# Fitting a nanobody to a tautomerase domain

Burying a charged or polar group costs it the water around it, so a binder has to offer something in return. That is the problem on this face of a 4-oxalocrotonate tautomerase domain-containing protein from a Clostridiaceae bacterium, where charges of both signs sit among exposed backbone and small nonpolar patches. All the structures and binding outcomes here are computer predictions, not measurements.

The target sequence: MPVITIKSKDSERKPELQKFAEEISIKTGIAVSRIQVIAEYYSAEDFFTNNVHAIISISISEKNDKNTIQELMQACASIAAKHFSVEENQIAVTAYPVGTGYLFVNNHFI

The starting nanobody: DVQLQASGGGSVQAGGSLRLSCVASQNLNRFFSLGWYRQVPGSQRERVALILDGSLYYAGSVEGRFTISRDNAKNSIYLQMNNLKPEDSAVYYCRALNEYTYWGQGTQVTVSS

A model of the two together, with the target as the first chain:
Amino acid sequence: MPVITIKSKDSERKPELQKFAEEISIKTGIAVSRIQVIAEYYSAEDFFTNNVHAIISISISEKNDKNTIQELMQACASIAAKHFSVEENQIAVTAYPVGTGYLFVNNHFI
Amino acid sequence: DVQLQASGGGSVQAGGSLRLSCVASQNLNRFFSLGWYRQVPGSQRERVALILDGSLYYAGSVEGRFTISRDNAKNSIYLQMNNLKPEDSAVYYCRALNEYTYWGQGTQVTVSS
Repeated sequence: MPVITIKSKDSERKPELQKFAEEISIKTGIAVSRIQVIAEYYSAEDFFTNNVHAIISISISEKNDKNTIQELMQACASIAAKHFSVEENQIAVTAYPVGTGYLFVNNHFI
Repeated sequence: DVQLQASGGGSVQAGGSLRLSCVASQNLNRFFSLGWYRQVPGSQRERVALILDGSLYYAGSVEGRFTISRDNAKNSIYLQMNNLKPEDSAVYYCRALNEYTYWGQGTQVTVSS
């Protein structure tokens, strides 16, 4: 269950989150029902970056290999850049692999 | 555990055809998506074709030339590659994805001009 958090200034063009998740699903092969997308918007005084329009954090199980995680990271950058109408190099993405046993969903540790 | 065994690679002249096969150790209906990727040395793997919820998706560079398919009775995924070009030369990997990602071992495709 990937969780994608998109962080940007509040005064900017905003992504359509359902469409974003659908586009990620098509690009990566991850079922859309397994994708969670959260947008966090900050006032200008609480958001400082150097030439980065948005910062994306991805939580994803470590049982996905590096190629799959990197494909997701690249999809996030390209699709977010499209939604914000910016260049891909203006999107920074960090992935946080979640260890086995440290995700609790449907009353199960996984 | 899921095991994927890829085969069908080889050397062909430009304009030729190859059919890649990938056999899974489990029923294909256990996966959300099934796909073929390719990789040249020094580059990341790139997606070539995907089956997702019954829909088919192709990289623009192969659309109209490659066809992905599946045979549930044989637990097999196929890639029919027609009108092959030298730029199609790569190691081709099948992938099956549910909560986790599973890769085949790869099969080399070499297309000569």

Residues are numbered sequentially along each chain, without an antibody numbering scheme. Every swap is in the binder, and each mutant is compared with its parent, the best design up to that point.

The nanobody starts with CDR1 and CDR2 over the target's Ile26 to Ala31, where a helix runs into a loop. CDR3 reaches from the target's Arg34 to its Lys63 loop, and framework residues meet the helix carrying the target's Glu71.

## CDR3 and CDR1

Asn98Asp with Tyr100Phe, both in CDR3, appears to improve predicted binding. Position 98 has no steady target contact with either residue. Tyr100 packs against the target's Lys63 and hydrogen-bonds to it, while Phe keeps only the packing. The hydroxyl therefore seems dispensable, though the contacts don't explain the gain or say which swap supplies it. This mutant becomes the parent.

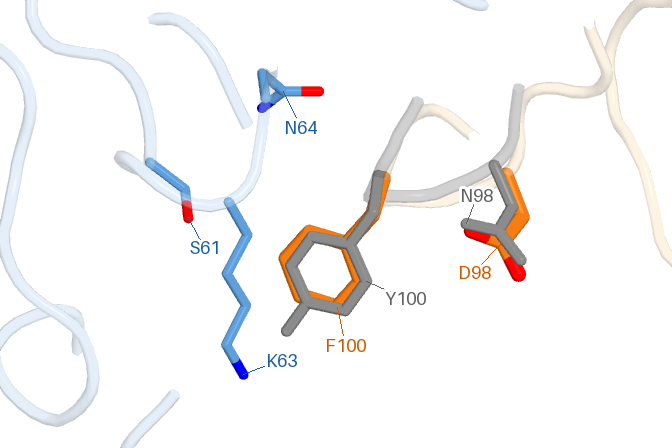
Asn98Asp and Tyr100Phe near target Ser61, Lys63 and Asn64, with old side chains in gray, new ones in orange and target residues in blue. Only one of the repeated predictions is pictured each time, with dashes for its possible hydrogen bonds; some don't hold up in repeat predictions, and the text doesn't count them.

Ser33Tyr, in CDR1, probably leaves the binder holding the target far less tightly in the model. Ser33 lies against the target's Gly29 and hydrogen-bonds to its backbone, whereas Tyr yields no reliable pose. Glycine lets a partner come very close, and a large ring likely cannot fit that gap.

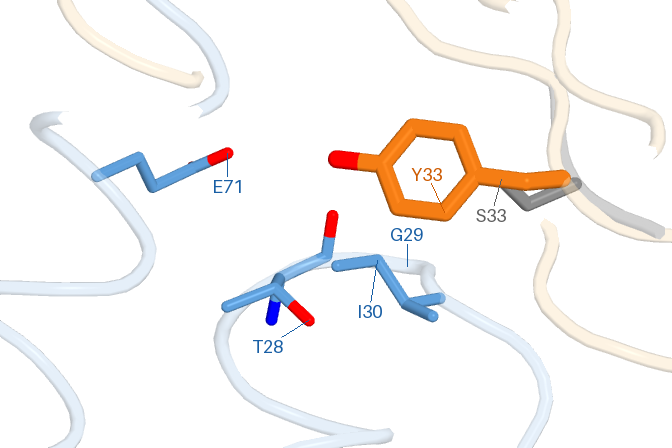
Ser33Tyr, laid onto the parent's pose, with target Thr28, Gly29, Ile30 and Glu71.

The Phe100Thr and Thr101Leu mutant looks like a much worse binder than the parent in the prediction. In the parent, Phe100 rests on the target's Lys63, and Thr101 hydrogen-bonds to the target's Asn64 and Thr68. The mutant cannot be placed with confidence. Losing the ring or adding bulk beside it could be responsible.

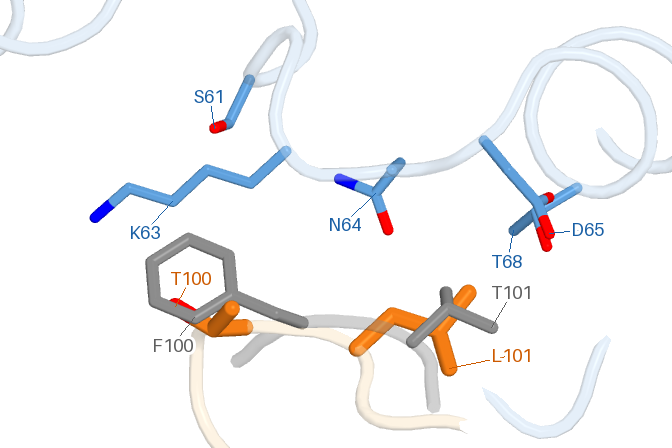
Phe100Thr and Thr101Leu beside target Ser61, Lys63, Asn64, Asp65 and Thr68.

For Glu99Val, also in CDR3, the computed verdict is strongly destabilizing for binding. Glu99 forms a salt bridge with the target's Arg34 and a hydrogen bond to the backbone of its Met1. Valine's side chain can do neither, which plausibly explains why no dependable pose emerges.

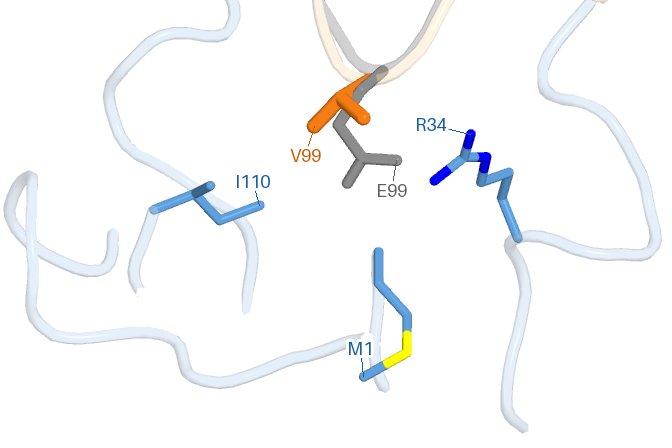
Glu99Val with target Met1, Arg34 and Ile110.

## The target's helices and their neighboring loops

As a result of Tyr57Ser in CDR2 and Arg95Ser in CDR3, predicted affinity falls sharply. Tyr57 covers the target's Ile26, while Arg95 links the backbone of target Thr28 to target Glu71 through a hydrogen bond and a salt bridge. Serine is probably too short for either job, and the pose becomes uncertain. Either loss could account for the drop.

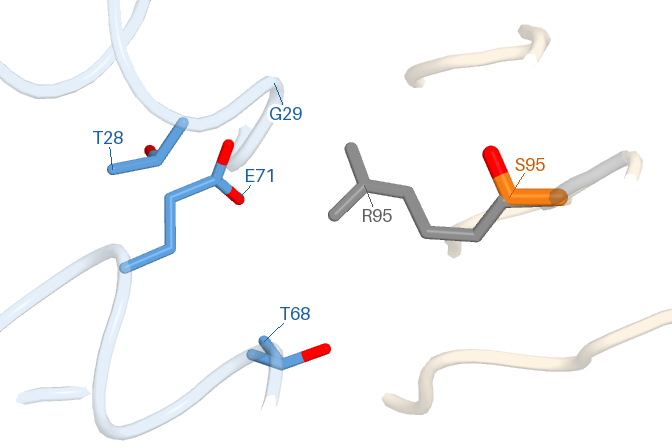
Arg95Ser, laid onto the parent's pose, with target Thr28, Gly29, Thr68 and Glu71.

Phe100Ile with Thr101Ile appears to impair modelled binding severely. The ring on the target's Lys63 and the hydroxyl facing its Asn64 and Thr68 both give way to branched hydrocarbon, and the model finds no convincing arrangement. Hydrophobicity alone seems insufficient for this pair of positions, so shape may matter too.

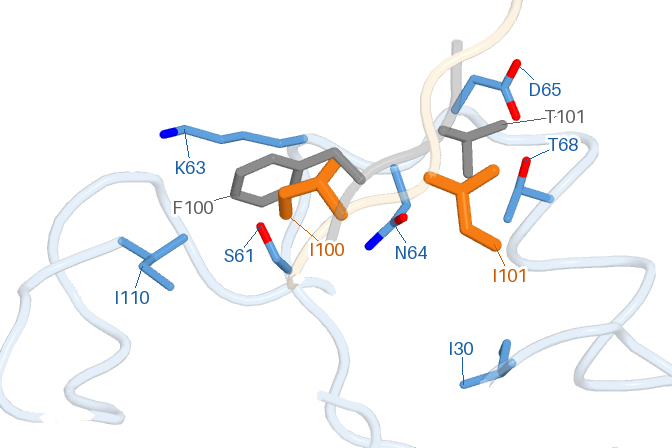
Phe100Ile and Thr101Ile among target Ser61, Lys63, Asn64, Asp65 and Thr68.

Ser33Val probably leaves the binder gripping much more weakly, according to the prediction. Valine is far smaller than tyrosine, yet it too gives no trustworthy pose. It lacks the hydroxyl serine can offer the backbone of target Gly29, and even its modest branching may crowd that close approach.

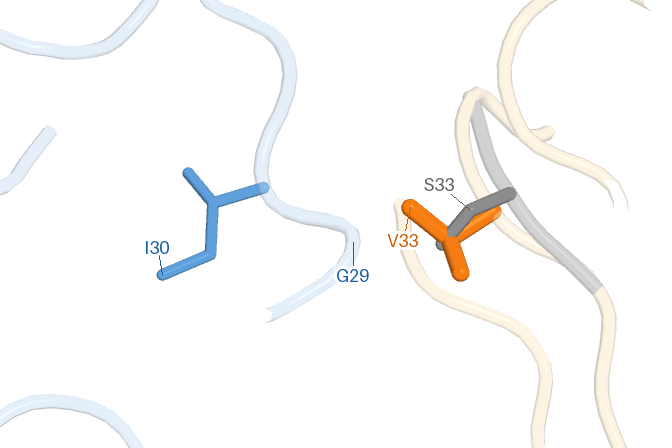
Ser33Val, laid onto the parent's pose, beside target Gly29 and Ile30.

The Glu99Gly mutant looks far worse than the parent as a predicted binder. With no side chain to reach the target's Arg34 and Met1, it has no well-defined pose. Glycine may also loosen the loop, but what it shares with valine is the missing carboxylate, the simplest explanation for both results.

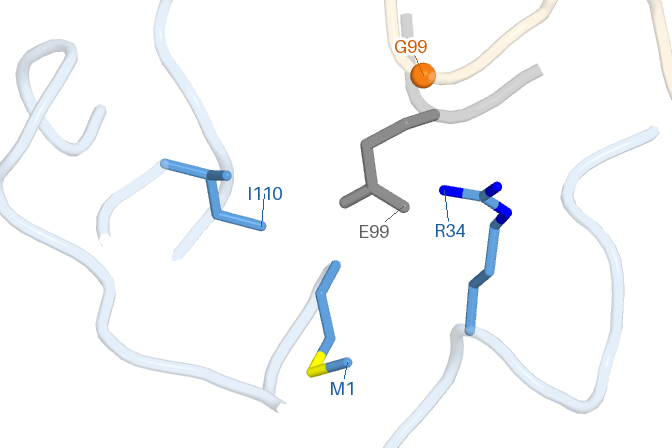
Glu99Gly with target Met1, Arg34 and Ile110.

For Leu56Thr in CDR2 together with Thr101Ala, the computed verdict is strongly stabilizing for binding. Position 56 has no steady contact before or after. Ala101 gives up threonine's hydrogen bonds and only grazes the target's Asp65 and Thr68, while the binder's Phe100 gains packing on target Asn64.

A smaller side chain may let CDR3 settle closer, which would fit the earlier results with Leu and Ile at 101. Leu56Thr could also contribute indirectly, so neither swap gets sole credit. Both pass into the new parent.

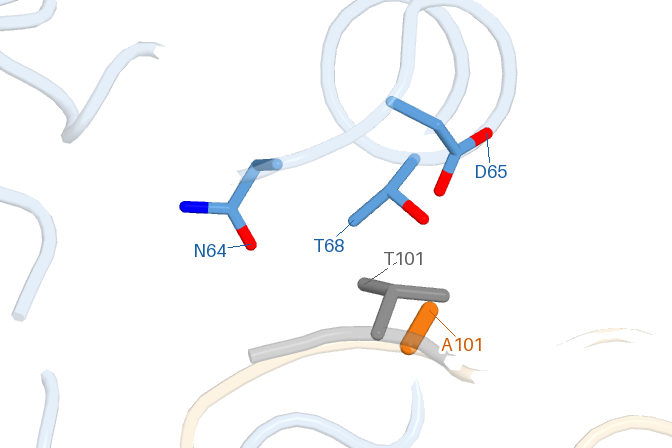
Thr101Ala beside target Asn64, Asp65 and Thr68.

## From the target's Gly29 to Arg34

With Ser33Ala and Glu99Ile, predicted affinity drops steeply. The swaps remove the polar side chains facing the target's Gly29 on one side and its Arg34 and Met1 on the other, and no credible pose remains. Losing Glu99 was costly by itself, so this says little about whether alanine is tolerated at 33.

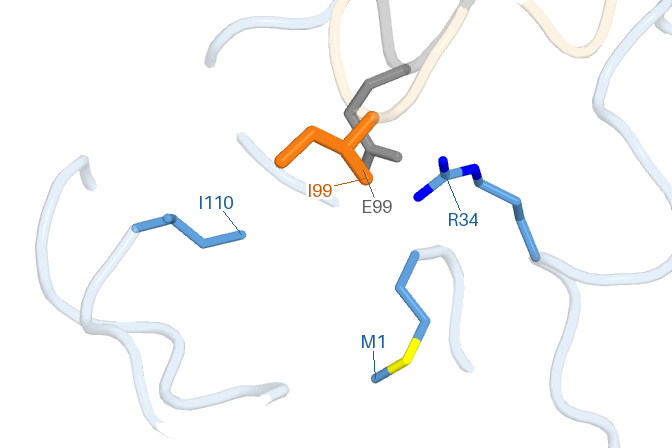
Glu99Ile with target Met1, Arg34 and Ile110.

Tyr57Ala with Leu97Gln appears to weaken predicted binding greatly. Tyr57 packs on the target's Ile26, and Leu97 in CDR3 on its Ile30. The model cannot settle on a pose for the mutant. Shrinking one side chain and making the other polar probably leaves these isoleucines poorly covered, though the two effects can't be separated.

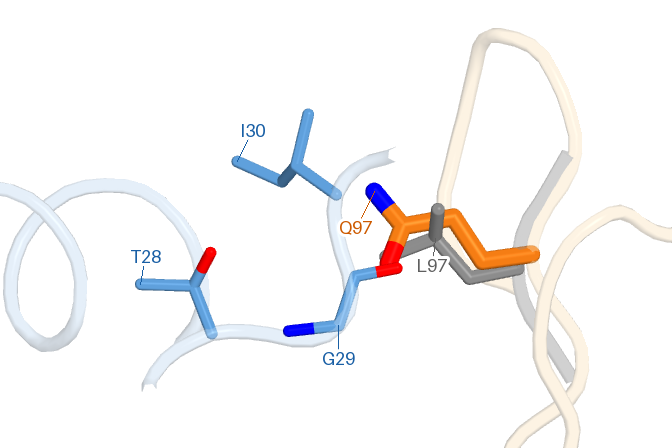
Leu97Gln near target Thr28, Gly29 and Ile30.

Ser33Asn with Leu97Ser probably leaves the binder far more loosely attached in the model, and again the pose is unresolved. Asparagine can hydrogen-bond but needs more room than serine against target Gly29. Serine at 97 offers little of leucine's nonpolar surface to target Ile30. Either could be the cause.

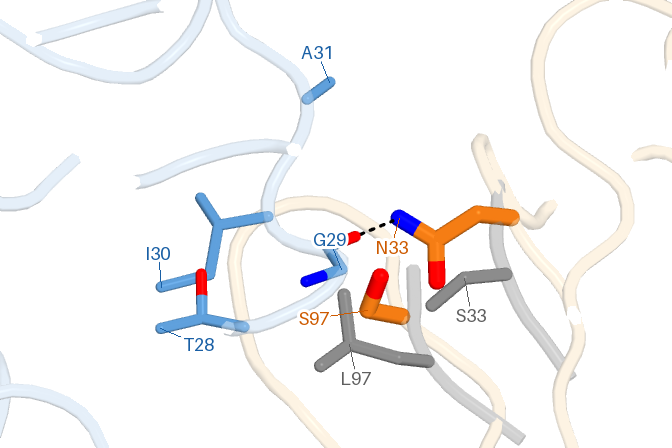
Ser33Asn and Leu97Ser with target Thr28, Gly29, Ile30 and Ala31.

The Phe32Asp mutant, changed in CDR1, looks like a better binder than the parent in the prediction. Phe32 packs on the target's Ala31. Asp keeps that contact and adds a salt bridge to the target's Arg34, so charge pairing likely suits this spot better than a ring does.

Other contacts shift too. The backbones of the binder's Asp98 and Ala101 gain hydrogen bonds to target Arg34 and Asn64, respectively. Phe100 trades packing on target Asn64 for Ser61, and the binder's Arg47 stops packing on target Lys27. Asp32 is carried forward.

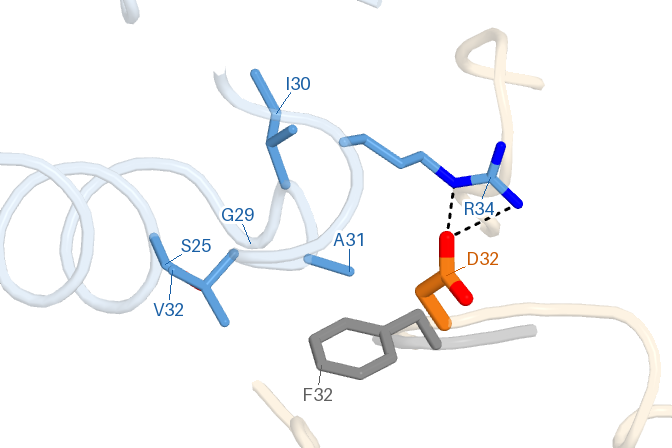
Phe32Asp with target Gly29, Ile30, Ala31 and Arg34.

## CDR2 and the surrounding loops

For Leu50Phe in CDR2, the computed verdict is destabilizing for binding. Phe still packs on the target's Gly29, as Leu does, but the framework's Arg47 loses its hydrogen bond to the backbone of target Ile26. The larger ring may nudge that neighbor out of position.

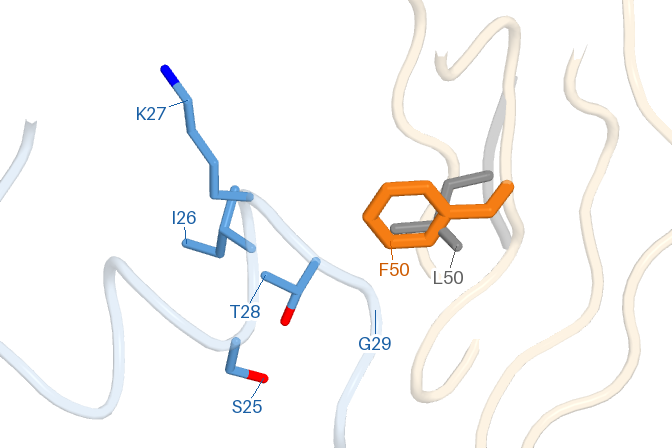
Leu50Phe beside target Ser25, Ile26, Lys27, Thr28 and Gly29.

As a result of Ser33Asn and Ala101Pro, modelled affinity decreases sharply. In the parent, Ser33 bonds to the backbone of target Gly29, while Ala101 packs on target Thr68 and bonds to target Asn64 through its own backbone. The mutant has no secure pose. Proline restricts the backbone and lacks an amide hydrogen, so it could disrupt that bond, but Asn33 may be enough to explain the result.

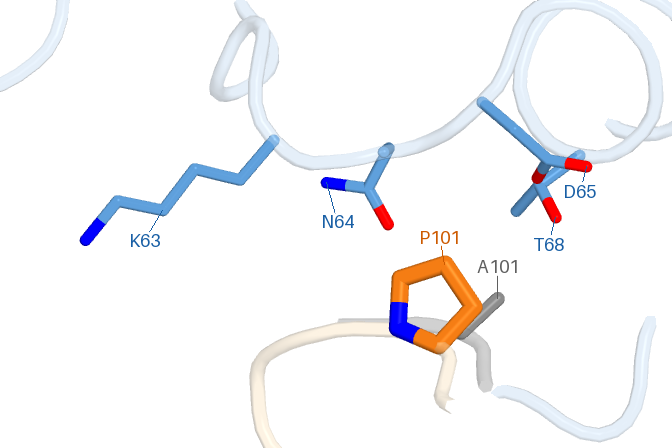
Ala101Pro with target Lys63, Asn64, Asp65 and Thr68.

Asp32Asn with Tyr57Asn appears to impair predicted binding heavily. Asn32 still touches the target's Ala31 but cannot form the salt bridge to Arg34. Asn57 replaces packing on target Ile26 with a hydrogen bond to its backbone.

Elsewhere, the binder's Arg47, Leu50 and Glu99 lose their contacts with target Ile26, Gly29 and Met1, respectively. Glu99 gains packing on target Arg34, and Phe100 on target Asn64. The new contacts seem a poor trade for a charge and a ring, though neither swap is isolated.

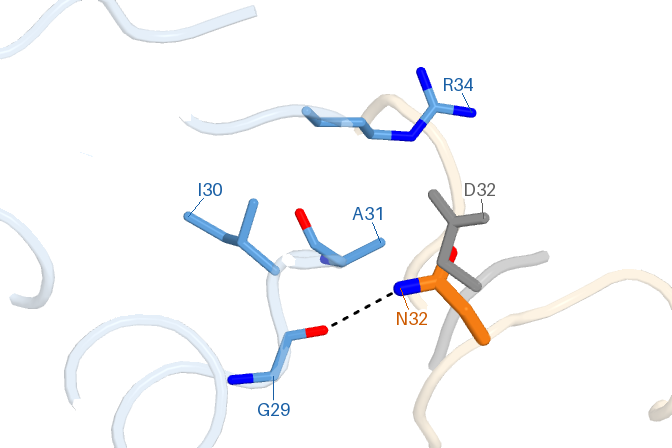
Asp32Asn with target Gly29, Ile30, Ala31 and Arg34.

Leu50Val with Leu52Ile, both in CDR2, probably leaves the binder much less tightly bound, as modelled. Both leucines pack on the target's Gly29. Ile52 keeps that contact, but the shorter Val50 hardly reaches it. The binder's Glu99 picks up packing on target Ile110, while framework Arg45 loses it on target Asn67. Looser cover over Gly29 may contribute, though these small shifts don't fully explain so large a drop.

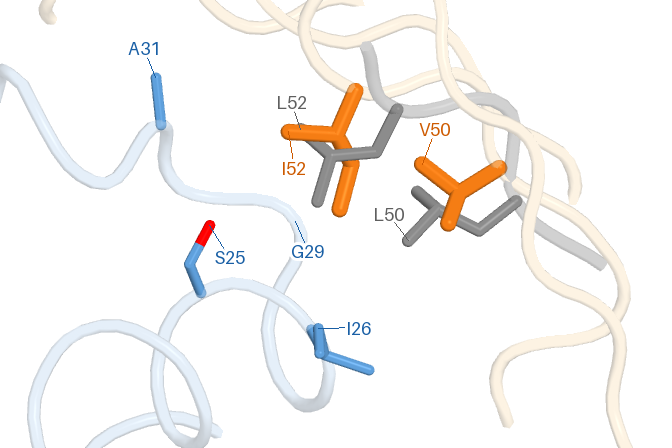
Leu50Val and Leu52Ile with target Ser25, Ile26, Gly29 and Ala31.

## The whole complex

The best design overall carries Phe32Asp, Leu56Thr, Asn98Asp, Tyr100Phe and Thr101Ala. It is predicted to bind far better than the starting nanobody, with a confidently modelled interface.

Its sequence: DVQLQASGGGSVQAGGSLRLSCVASQNLNRFDSLGWYRQVPGSQRERVALILDGSTYYAGSVEGRFTISRDNAKNSIYLQMNNLKPEDSAVYYCRALDEFAYWGQGTQVTVSS

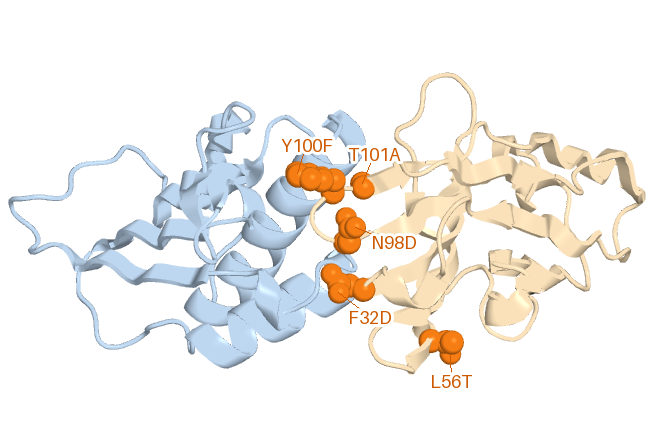
The final complex, with the target in pale blue, the binder in pale orange and side chains that differ from the start as orange spheres.

## What this target wants

The predictions favor acidic side chains around the target's Arg34. Asp32 and Glu99 both pair with it, and each is supported by a single-swap comparison.

Around the target's Gly29, they favor a close fit: small, hydrogen-bonding Ser33, with leucines at 50 and 52. Tyr57 and Leu97 cover the target's Ile26 and Ile30, and Arg95 links its Thr28 and Glu71. The evidence for positions 52, 57, 95 and 97 comes only from paired swaps.

At the target's Lys63 loop, the favored combination is aromatic Phe100 beside small Ala101, whose backbone bonds to target Asn64. Thr56 and Asp98 arrive alongside those swaps, and their own value is unknown. The framework's Tyr37, Gln44, Arg45, Arg47 and Trp103 also touch the target but are never varied.

The predictions argue against extra bulk at 33, a ring at 50 and removing the acid at 99. More tentatively, they discourage small or polar replacements at 57 and 97, losing Arg95 or the ring at 100, and placing a large side chain or proline at 101.